# Shaping a minibinder interface against NatA

The target was the N-terminal acetyltransferase NatA, an enzyme that acetylates the amino termini of newly made proteins. Its partner was a helical minibinder of 93 residues.

Target sequence: MNIRCAKPEDLINMQHCNLLCLPENYQMKYYFYHGLSWPQLSYVAEDESGKIVGYVLAKMEEDSEDDPHGHITSLAVKRSHRRLGLAQKLMNQSSRAMVECFNAKYVSLHVRKSNRAALHLYANTLGFVIHETEPKYYADGEDAYAMRRDLASFAKSDTNKSS

Starting binder sequence: SLSPEQLARIIAILREFFAKFSSLRRQVVAVRRKMRKGVTEEVRREAEEVKRKIRELMKEVEKQMEVYKNISPLFFQFLKFMKEFLEDLIKRL

The site on the target had a largely hydrophobic centre, formed by helical residues including Pro8, Leu11, Ile12, Met28, Phe32, Tyr33 and Leu36. Around it lay the charged Glu9 and Lys29, the stretch from Ser37 to Pro39, and an acidic loop carrying Glu62 and Asp63. The binder met this surface with helices 1 and 3.

All structures were computed rather than measured, as was every verdict on whether binding rose, fell or held steady. Each candidate was compared with its parent sequence, the best design up to that point. Substitutions were always in the binder.

## 1. Glycine in place of Leu14

Glycine in place of Leu14, on helix 1, left predicted binding unchanged. The leucine had rested against target Ile12, whereas glycine, with no side chain, made no lasting contact. That packing appeared dispensable, and the starting design remained the parent sequence.

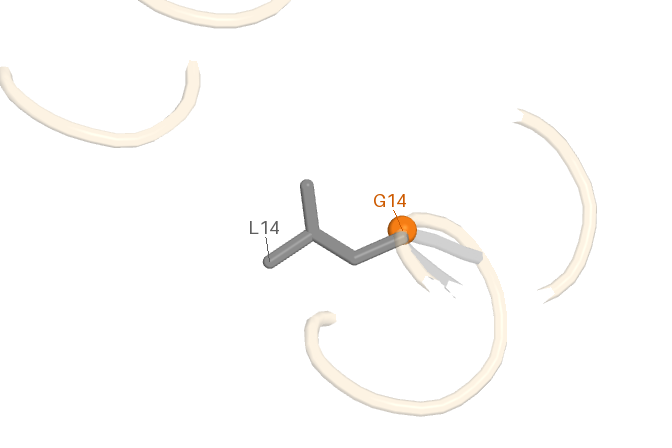
Glycine in place of Leu14, with the old binder laid onto the new pose, the old residue gray and the new orange; target residues, blue in other close-ups, are too distant to be drawn. In every panel, a dashed line is a polar contact in that particular model; a bond that most other predictions lack is treated as absent in the text.

## 2. Aspartate in place of Glu84

Predicted binding was unchanged with aspartate in place of Glu84, on helix 3. Both acids formed a salt bridge with target Lys29, whose flexible side chain could presumably accommodate a shorter partner. Glutamate was retained.

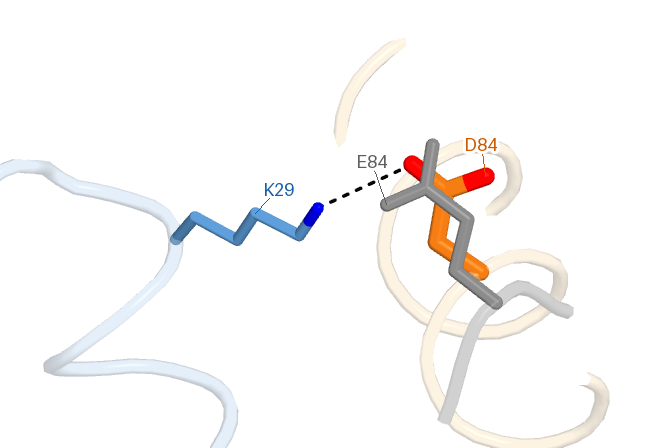
Aspartate in place of Glu84, beside target Lys29.

## 3. Glycine in place of Arg15

Glycine in place of Arg15, on helix 1, made no appreciable difference to predicted binding and was not kept. The salt bridge to target Glu9 disappeared, as did that between binder Arg32 and target Asp63. Such pairs may have contributed little because water competes for exposed charges.

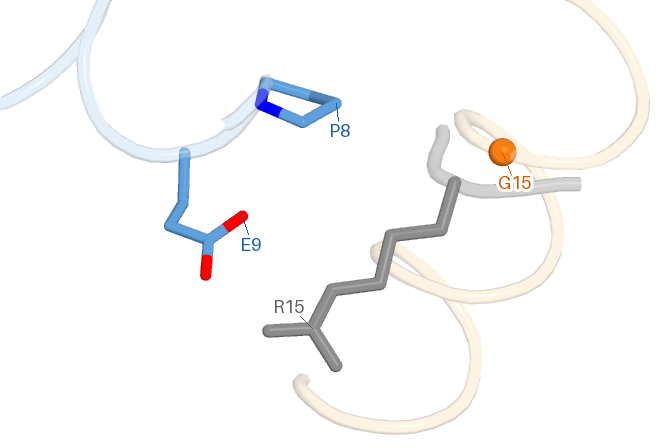
Glycine in place of Arg15, with target Pro8 and Glu9.

## 4. Methionine in place of Arg25

With methionine in place of Arg25, on helix 1, predicted binding was reduced, so arginine stayed. It had lain against target Ser37 and Trp38, hydrogen-bonded to the Ser37 backbone and paired with Glu62. The variant could not be placed reliably on the target. Methionine offers length but neither charge nor a hydrogen-bond donor, suggesting that the polar interactions mattered.

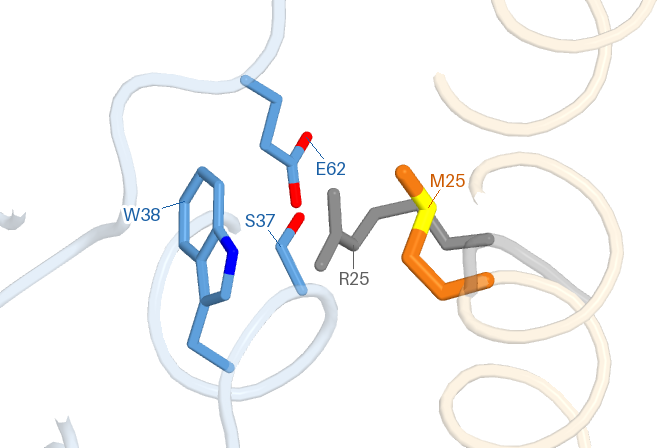
Methionine in place of Arg25, laid onto the parent's pose near target Ser37, Trp38 and Glu62.

## 5. Tyrosine in place of Phe81

Tyrosine in place of Phe81, on helix 3, left predicted binding about the same. The ring still covered target Lys29 and Phe32 and now also reached Met28. The added hydroxyl seemed to be tolerated without benefit, and phenylalanine remained.

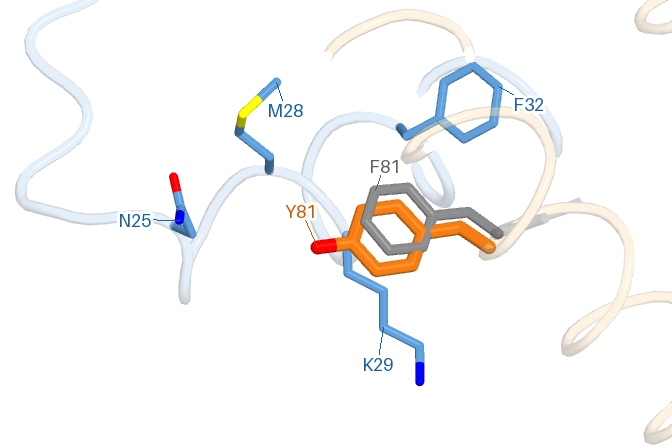
Tyrosine in place of Phe81, among target Asn25, Met28, Lys29 and Phe32.

## 6. Methionine in place of Ser22, leucine in place of Phe85

This candidate combined methionine in place of Ser22 with leucine in place of Phe85, and predicted binding was reduced. On helix 1, Ser22 had only grazed target Leu36 and Pro39; on helix 3, Phe85 had nestled among target Lys29, Phe32, Tyr33 and Leu36. No dependable model of the complex emerged. Lost ring packing or added bulk at position 22 could have been responsible, and neither substitution was kept.

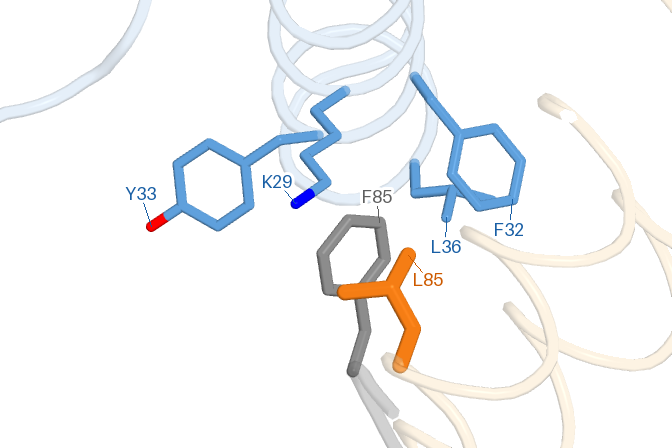
Leucine in place of Phe85, with target Lys29, Phe32, Tyr33 and Leu36.

## 7. Arginine in place of Met82

Arginine in place of Met82, on helix 3, greatly reduced predicted binding and was discarded. Methionine had packed against target Phe32 and Leu36, while the variant's position was uncertain. The likely cost was pushing a charge into the hydrophobic centre of the site.

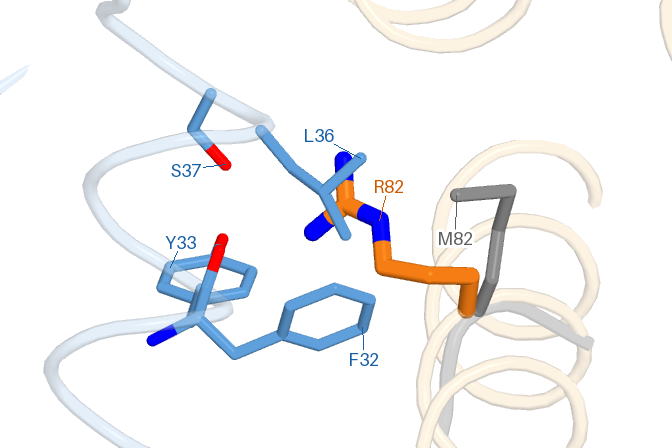
Arginine in place of Met82, laid onto the parent's pose by target Phe32, Tyr33, Leu36 and Ser37.

## 8. Phenylalanine in place of Arg15, tyrosine in place of Leu74

Predicted binding held steady with phenylalanine in place of Arg15 and tyrosine in place of Leu74. Position 15 exchanged its salt bridge to target Glu9 for packing against Pro8. On helix 3, Tyr74 settled against target Ile12, which leucine had only brushed. These effects may have been small or may have cancelled, and the parent sequence stood.

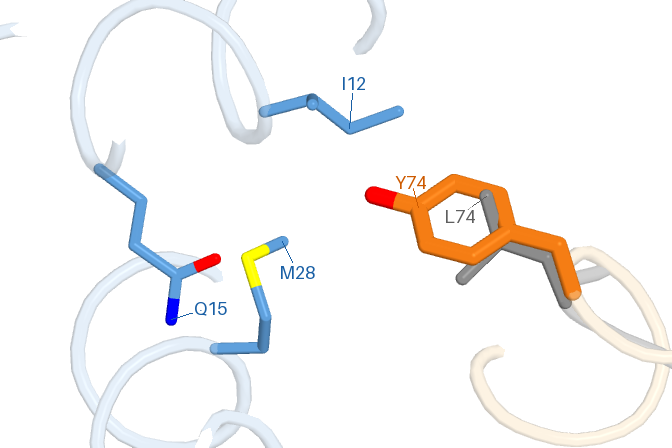
Tyrosine in place of Leu74, near target Ile12, Gln15 and Met28.

## 9. Isoleucine in place of Leu14

With isoleucine in place of Leu14, predicted binding was unchanged. The new side chain kept the contact with target Ile12 and added Pro8. Together with the glycine result, this suggested a permissive position in this parent sequence, which kept its leucine.

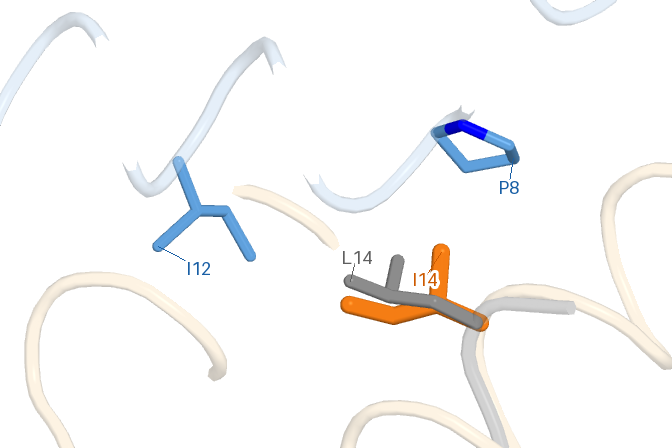
Isoleucine in place of Leu14, beside target Pro8 and Ile12.

## 10. Aspartate in place of Phe21, isoleucine in place of Leu74

Aspartate in place of Phe21, together with isoleucine in place of Leu74, reduced predicted binding. Phe21, on helix 1, had leaned on target Leu36, whereas Leu74 had scarcely reached target Ile12. The candidate had no well-defined bound arrangement and was dropped. An acid facing a hydrophobic residue seemed the likelier cause, although neither substitution was tested alone.

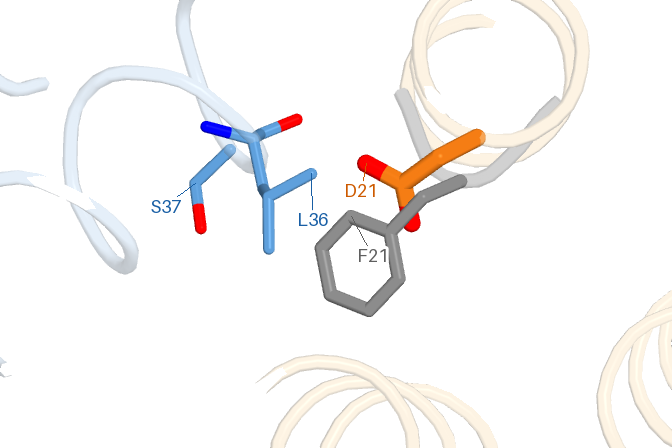
Aspartate in place of Phe21, with target Leu36 and Ser37.

## 11. Aspartate in place of Arg25, valine in place of Leu74

Predicted binding was sharply reduced by aspartate in place of Arg25 with valine in place of Leu74, and neither was retained. The new contacts could not be modelled with confidence. Position 74 had had little contact to lose, but reversing the charge at position 25 plausibly turned attraction to target Glu62 into repulsion.

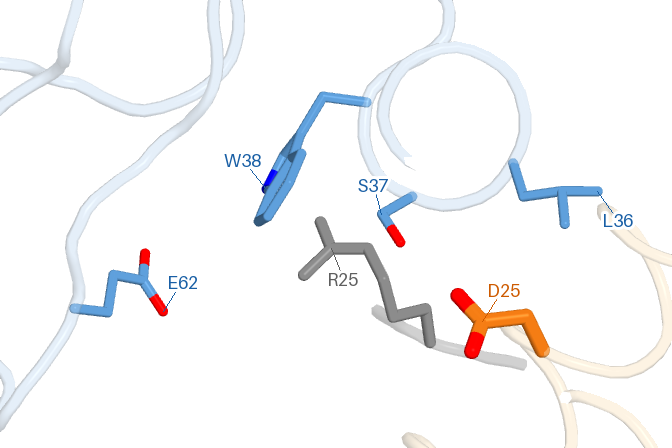
Aspartate in place of Arg25, near target Leu36, Ser37, Trp38 and Glu62.

## 12. Leucine in place of Arg25, asparagine in place of Arg32

Pairing leucine in place of Arg25 with asparagine in place of Arg32 reduced predicted binding. These helix 1 arginines had formed salt bridges with target Glu62 and Asp63, respectively. The variant's docking was unresolved, but neutral side chains probably suited the acidic loop less well. Both arginines stayed.

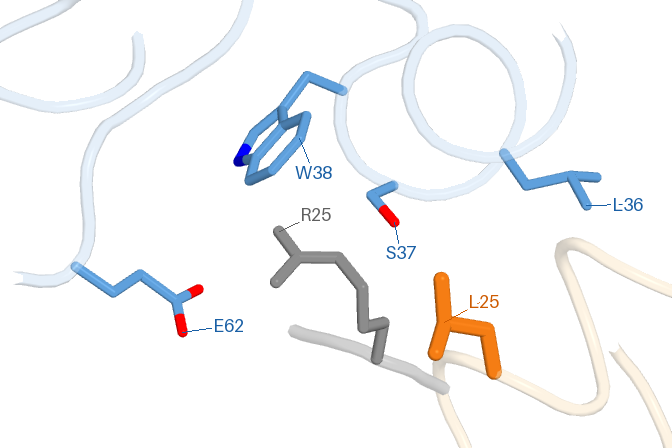
Leucine in place of Arg25, with target Leu36, Ser37, Trp38 and Glu62.

## 13. Alanine in place of Phe18

Alanine in place of Phe18, on helix 1, greatly improved predicted binding. The ring had contacted target Pro8, Leu11, Phe32, Gly35 and Leu36; alanine only skimmed Pro8 and Leu36, and binder Arg92 lost its salt bridge to target Asp63. These losses did not explain the gain. Possibly the bulky ring had kept neighbouring side chains from settling onto the target. This candidate became the parent sequence.

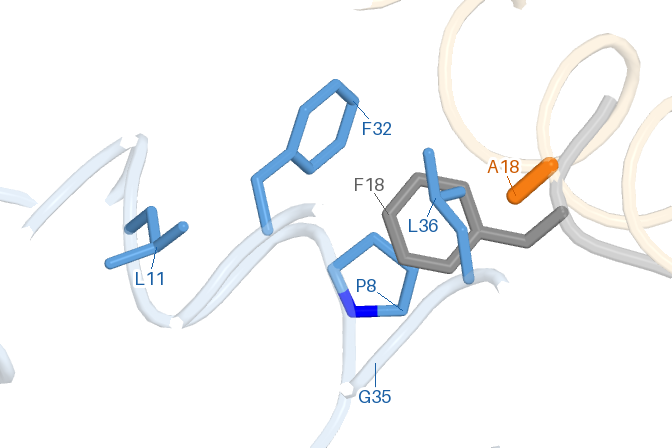
Alanine in place of Phe18, among target Pro8, Leu11, Phe32, Gly35 and Leu36.

## 14. Arginine in place of Phe85, tryptophan in place of Arg92

Arginine in place of Phe85 and tryptophan in place of Arg92, both on helix 3, left predicted binding unchanged and were not adopted. Of the phenylalanine's target partners, Arg85 kept only Tyr33. Trp92 packed against and hydrogen-bonded to target Asp63, where arginine had merely grazed Glu62. Among other shifts, binder Ser22 gained contact with target Pro39, and binder Glu84 lost its salt bridge to target Lys29. Gains may have offset losses.

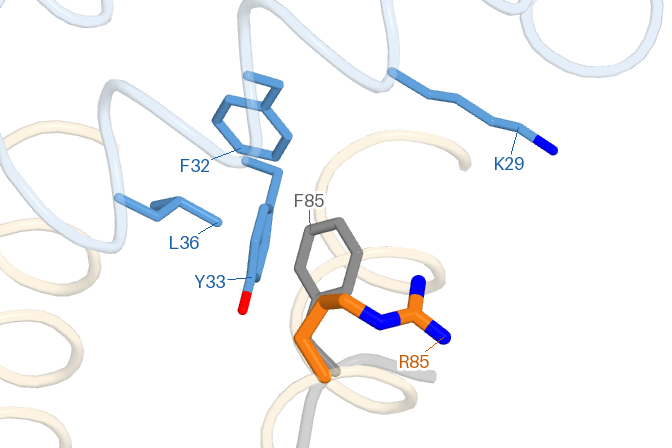
Arginine in place of Phe85, beside target Lys29, Phe32, Tyr33 and Leu36.

## 15. Methionine in place of Phe81, arginine in place of Met82

With methionine in place of Phe81 and arginine in place of Met82, predicted binding was greatly reduced. The original pair had covered target Met28, Lys29, Phe32 and Leu36; the new pair gave no trustworthy complex and was rejected. Arg82 had already been damaging alone, so it probably sufficed to explain the result, leaving the effect of Met81 unknown.

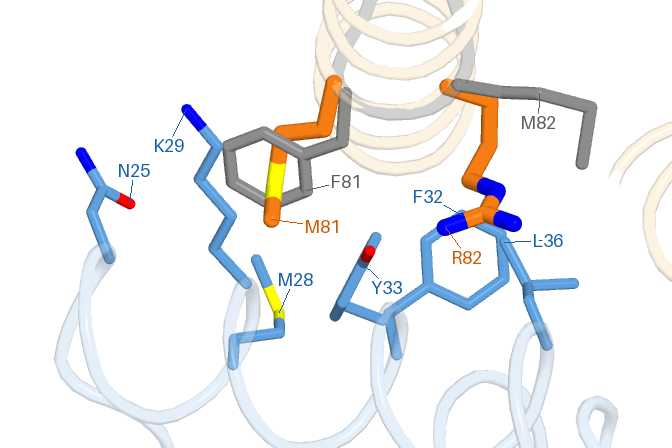
Methionine in place of Phe81 and arginine in place of Met82, laid onto the parent's pose near target Met28, Lys29, Phe32 and Leu36.

## 16. Arginine in place of Phe81, proline in place of Glu84

Arginine in place of Phe81 with proline in place of Glu84 strongly reduced predicted binding. Arg81 still met target Phe32 but not Met28 or Lys29, and proline gave up the Lys29 salt bridge. Binder Leu14 and Phe78 also parted from target Phe32 and Ile12, respectively. Proline lacks the backbone hydrogen that a helix uses and may have distorted helix 3, though the new charge could also have contributed. Neither was carried forward.

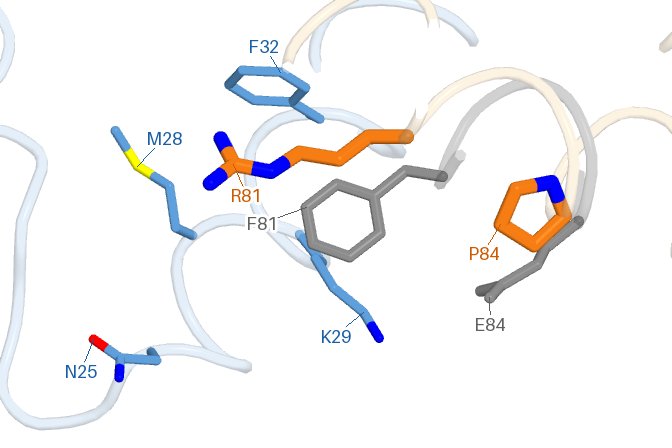
Arginine in place of Phe81 and proline in place of Glu84, with target Asn25, Met28, Lys29 and Phe32.

## 17. Leucine in place of Phe78

Predicted binding was improved by leucine in place of Phe78, on helix 3. Both side chains touched target Leu11, Ile12, Met28 and Phe32, so the smaller one perhaps fitted the same patch more comfortably. On helix 1, Ile10 gained contact with target Ile12, Ile11 lost contact with target Glu9, and Arg15 no longer lay near the like charge of target Lys7. Leu78 joined Ala18 in the parent sequence.

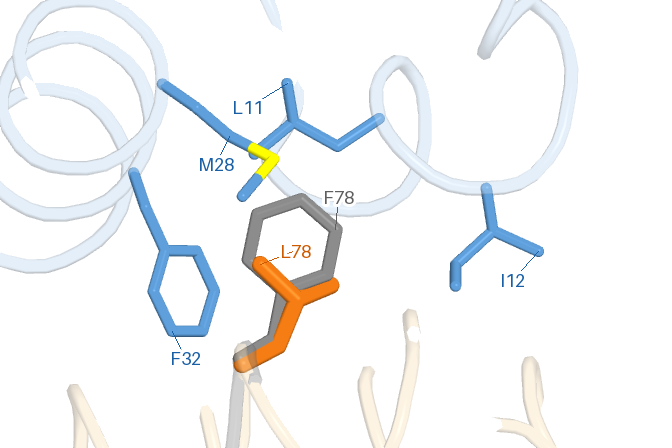
Leucine in place of Phe78, among target Leu11, Ile12, Met28 and Phe32.

## 18. Tyrosine in place of Phe21, histidine in place of Arg25

Tyrosine in place of Phe21 with histidine in place of Arg25 improved predicted binding, and both were kept. Tyr21 preserved the contact with target Leu36 and extended to Ser37. His25 still lay against target Ser37 and Trp38, without the hydrogen bond to Ser37, and replaced the Glu62 salt bridge with packing and a hydrogen bond. Binder Ile11 and Ser22 gained contacts with target Glu9 and Pro39, respectively. A hydrogen-bond donor at position 25 thus seemed sufficient, but the credit could not be assigned to either substitution alone.

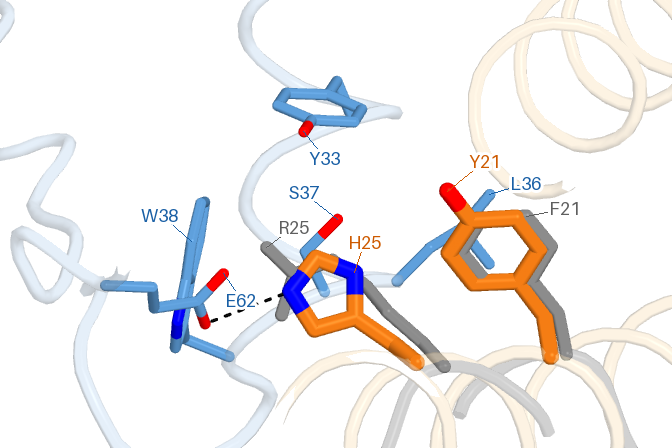
Tyrosine in place of Phe21 and histidine in place of Arg25, near target Tyr33, Leu36, Ser37, Trp38 and Glu62.

## What the predictions favored

The best design overall was candidate 18, carrying Ala18, Tyr21, His25 and Leu78. Its interface was modelled with confidence, and its predicted binding was greatly improved over the start.

Final binder sequence: SLSPEQLARIIAILREFAAKYSSLHRQVVAVRRKMRKGVTEEVRREAEEVKRKIRELMKEVEKQMEVYKNISPLFFQLLKFMKEFLEDLIKRL

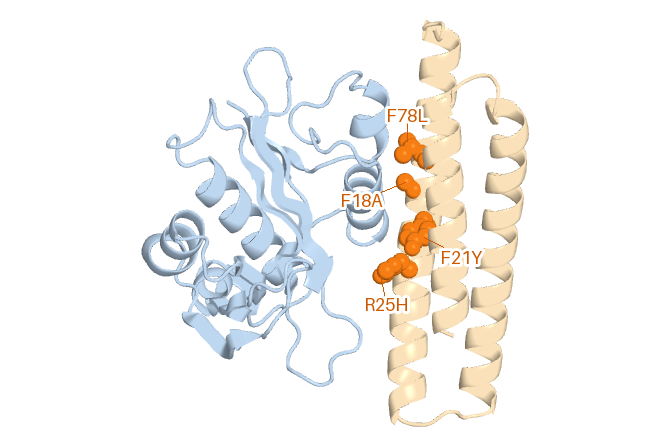
The whole final complex, with the target pale blue, the binder pale orange and the side chains that differ from the start as orange spheres.

The predictions favored a hydrophobic face on helix 3 over target Phe32 and its neighbours: leucine at binder position 78, an aromatic ring at 81 and methionine at 82. Phe85 extended this face, although it was replaceable in one paired substitution. More bulk was not always better, since alanine at 18 and leucine at 78 each outperformed phenylalanine.

On helix 1, they favored an aromatic residue at 21 against target Leu36, and a side chain at 25 able to pack against target Ser37 and Trp38 while donating a hydrogen bond to Glu62. Binder Arg32, Arg36 and Arg92 complemented the acidic loop in the final model. Positions 14 and 15 were tolerant in the starting design, and either acid served at 84.

The choices to avoid, according to the predictions, were arginine at 82, a bulky ring at 18 and a nonpolar side chain at 25. Paired substitutions also argued, less directly, against aspartate at 21 or 25 and against arginine at 81 combined with proline at 84.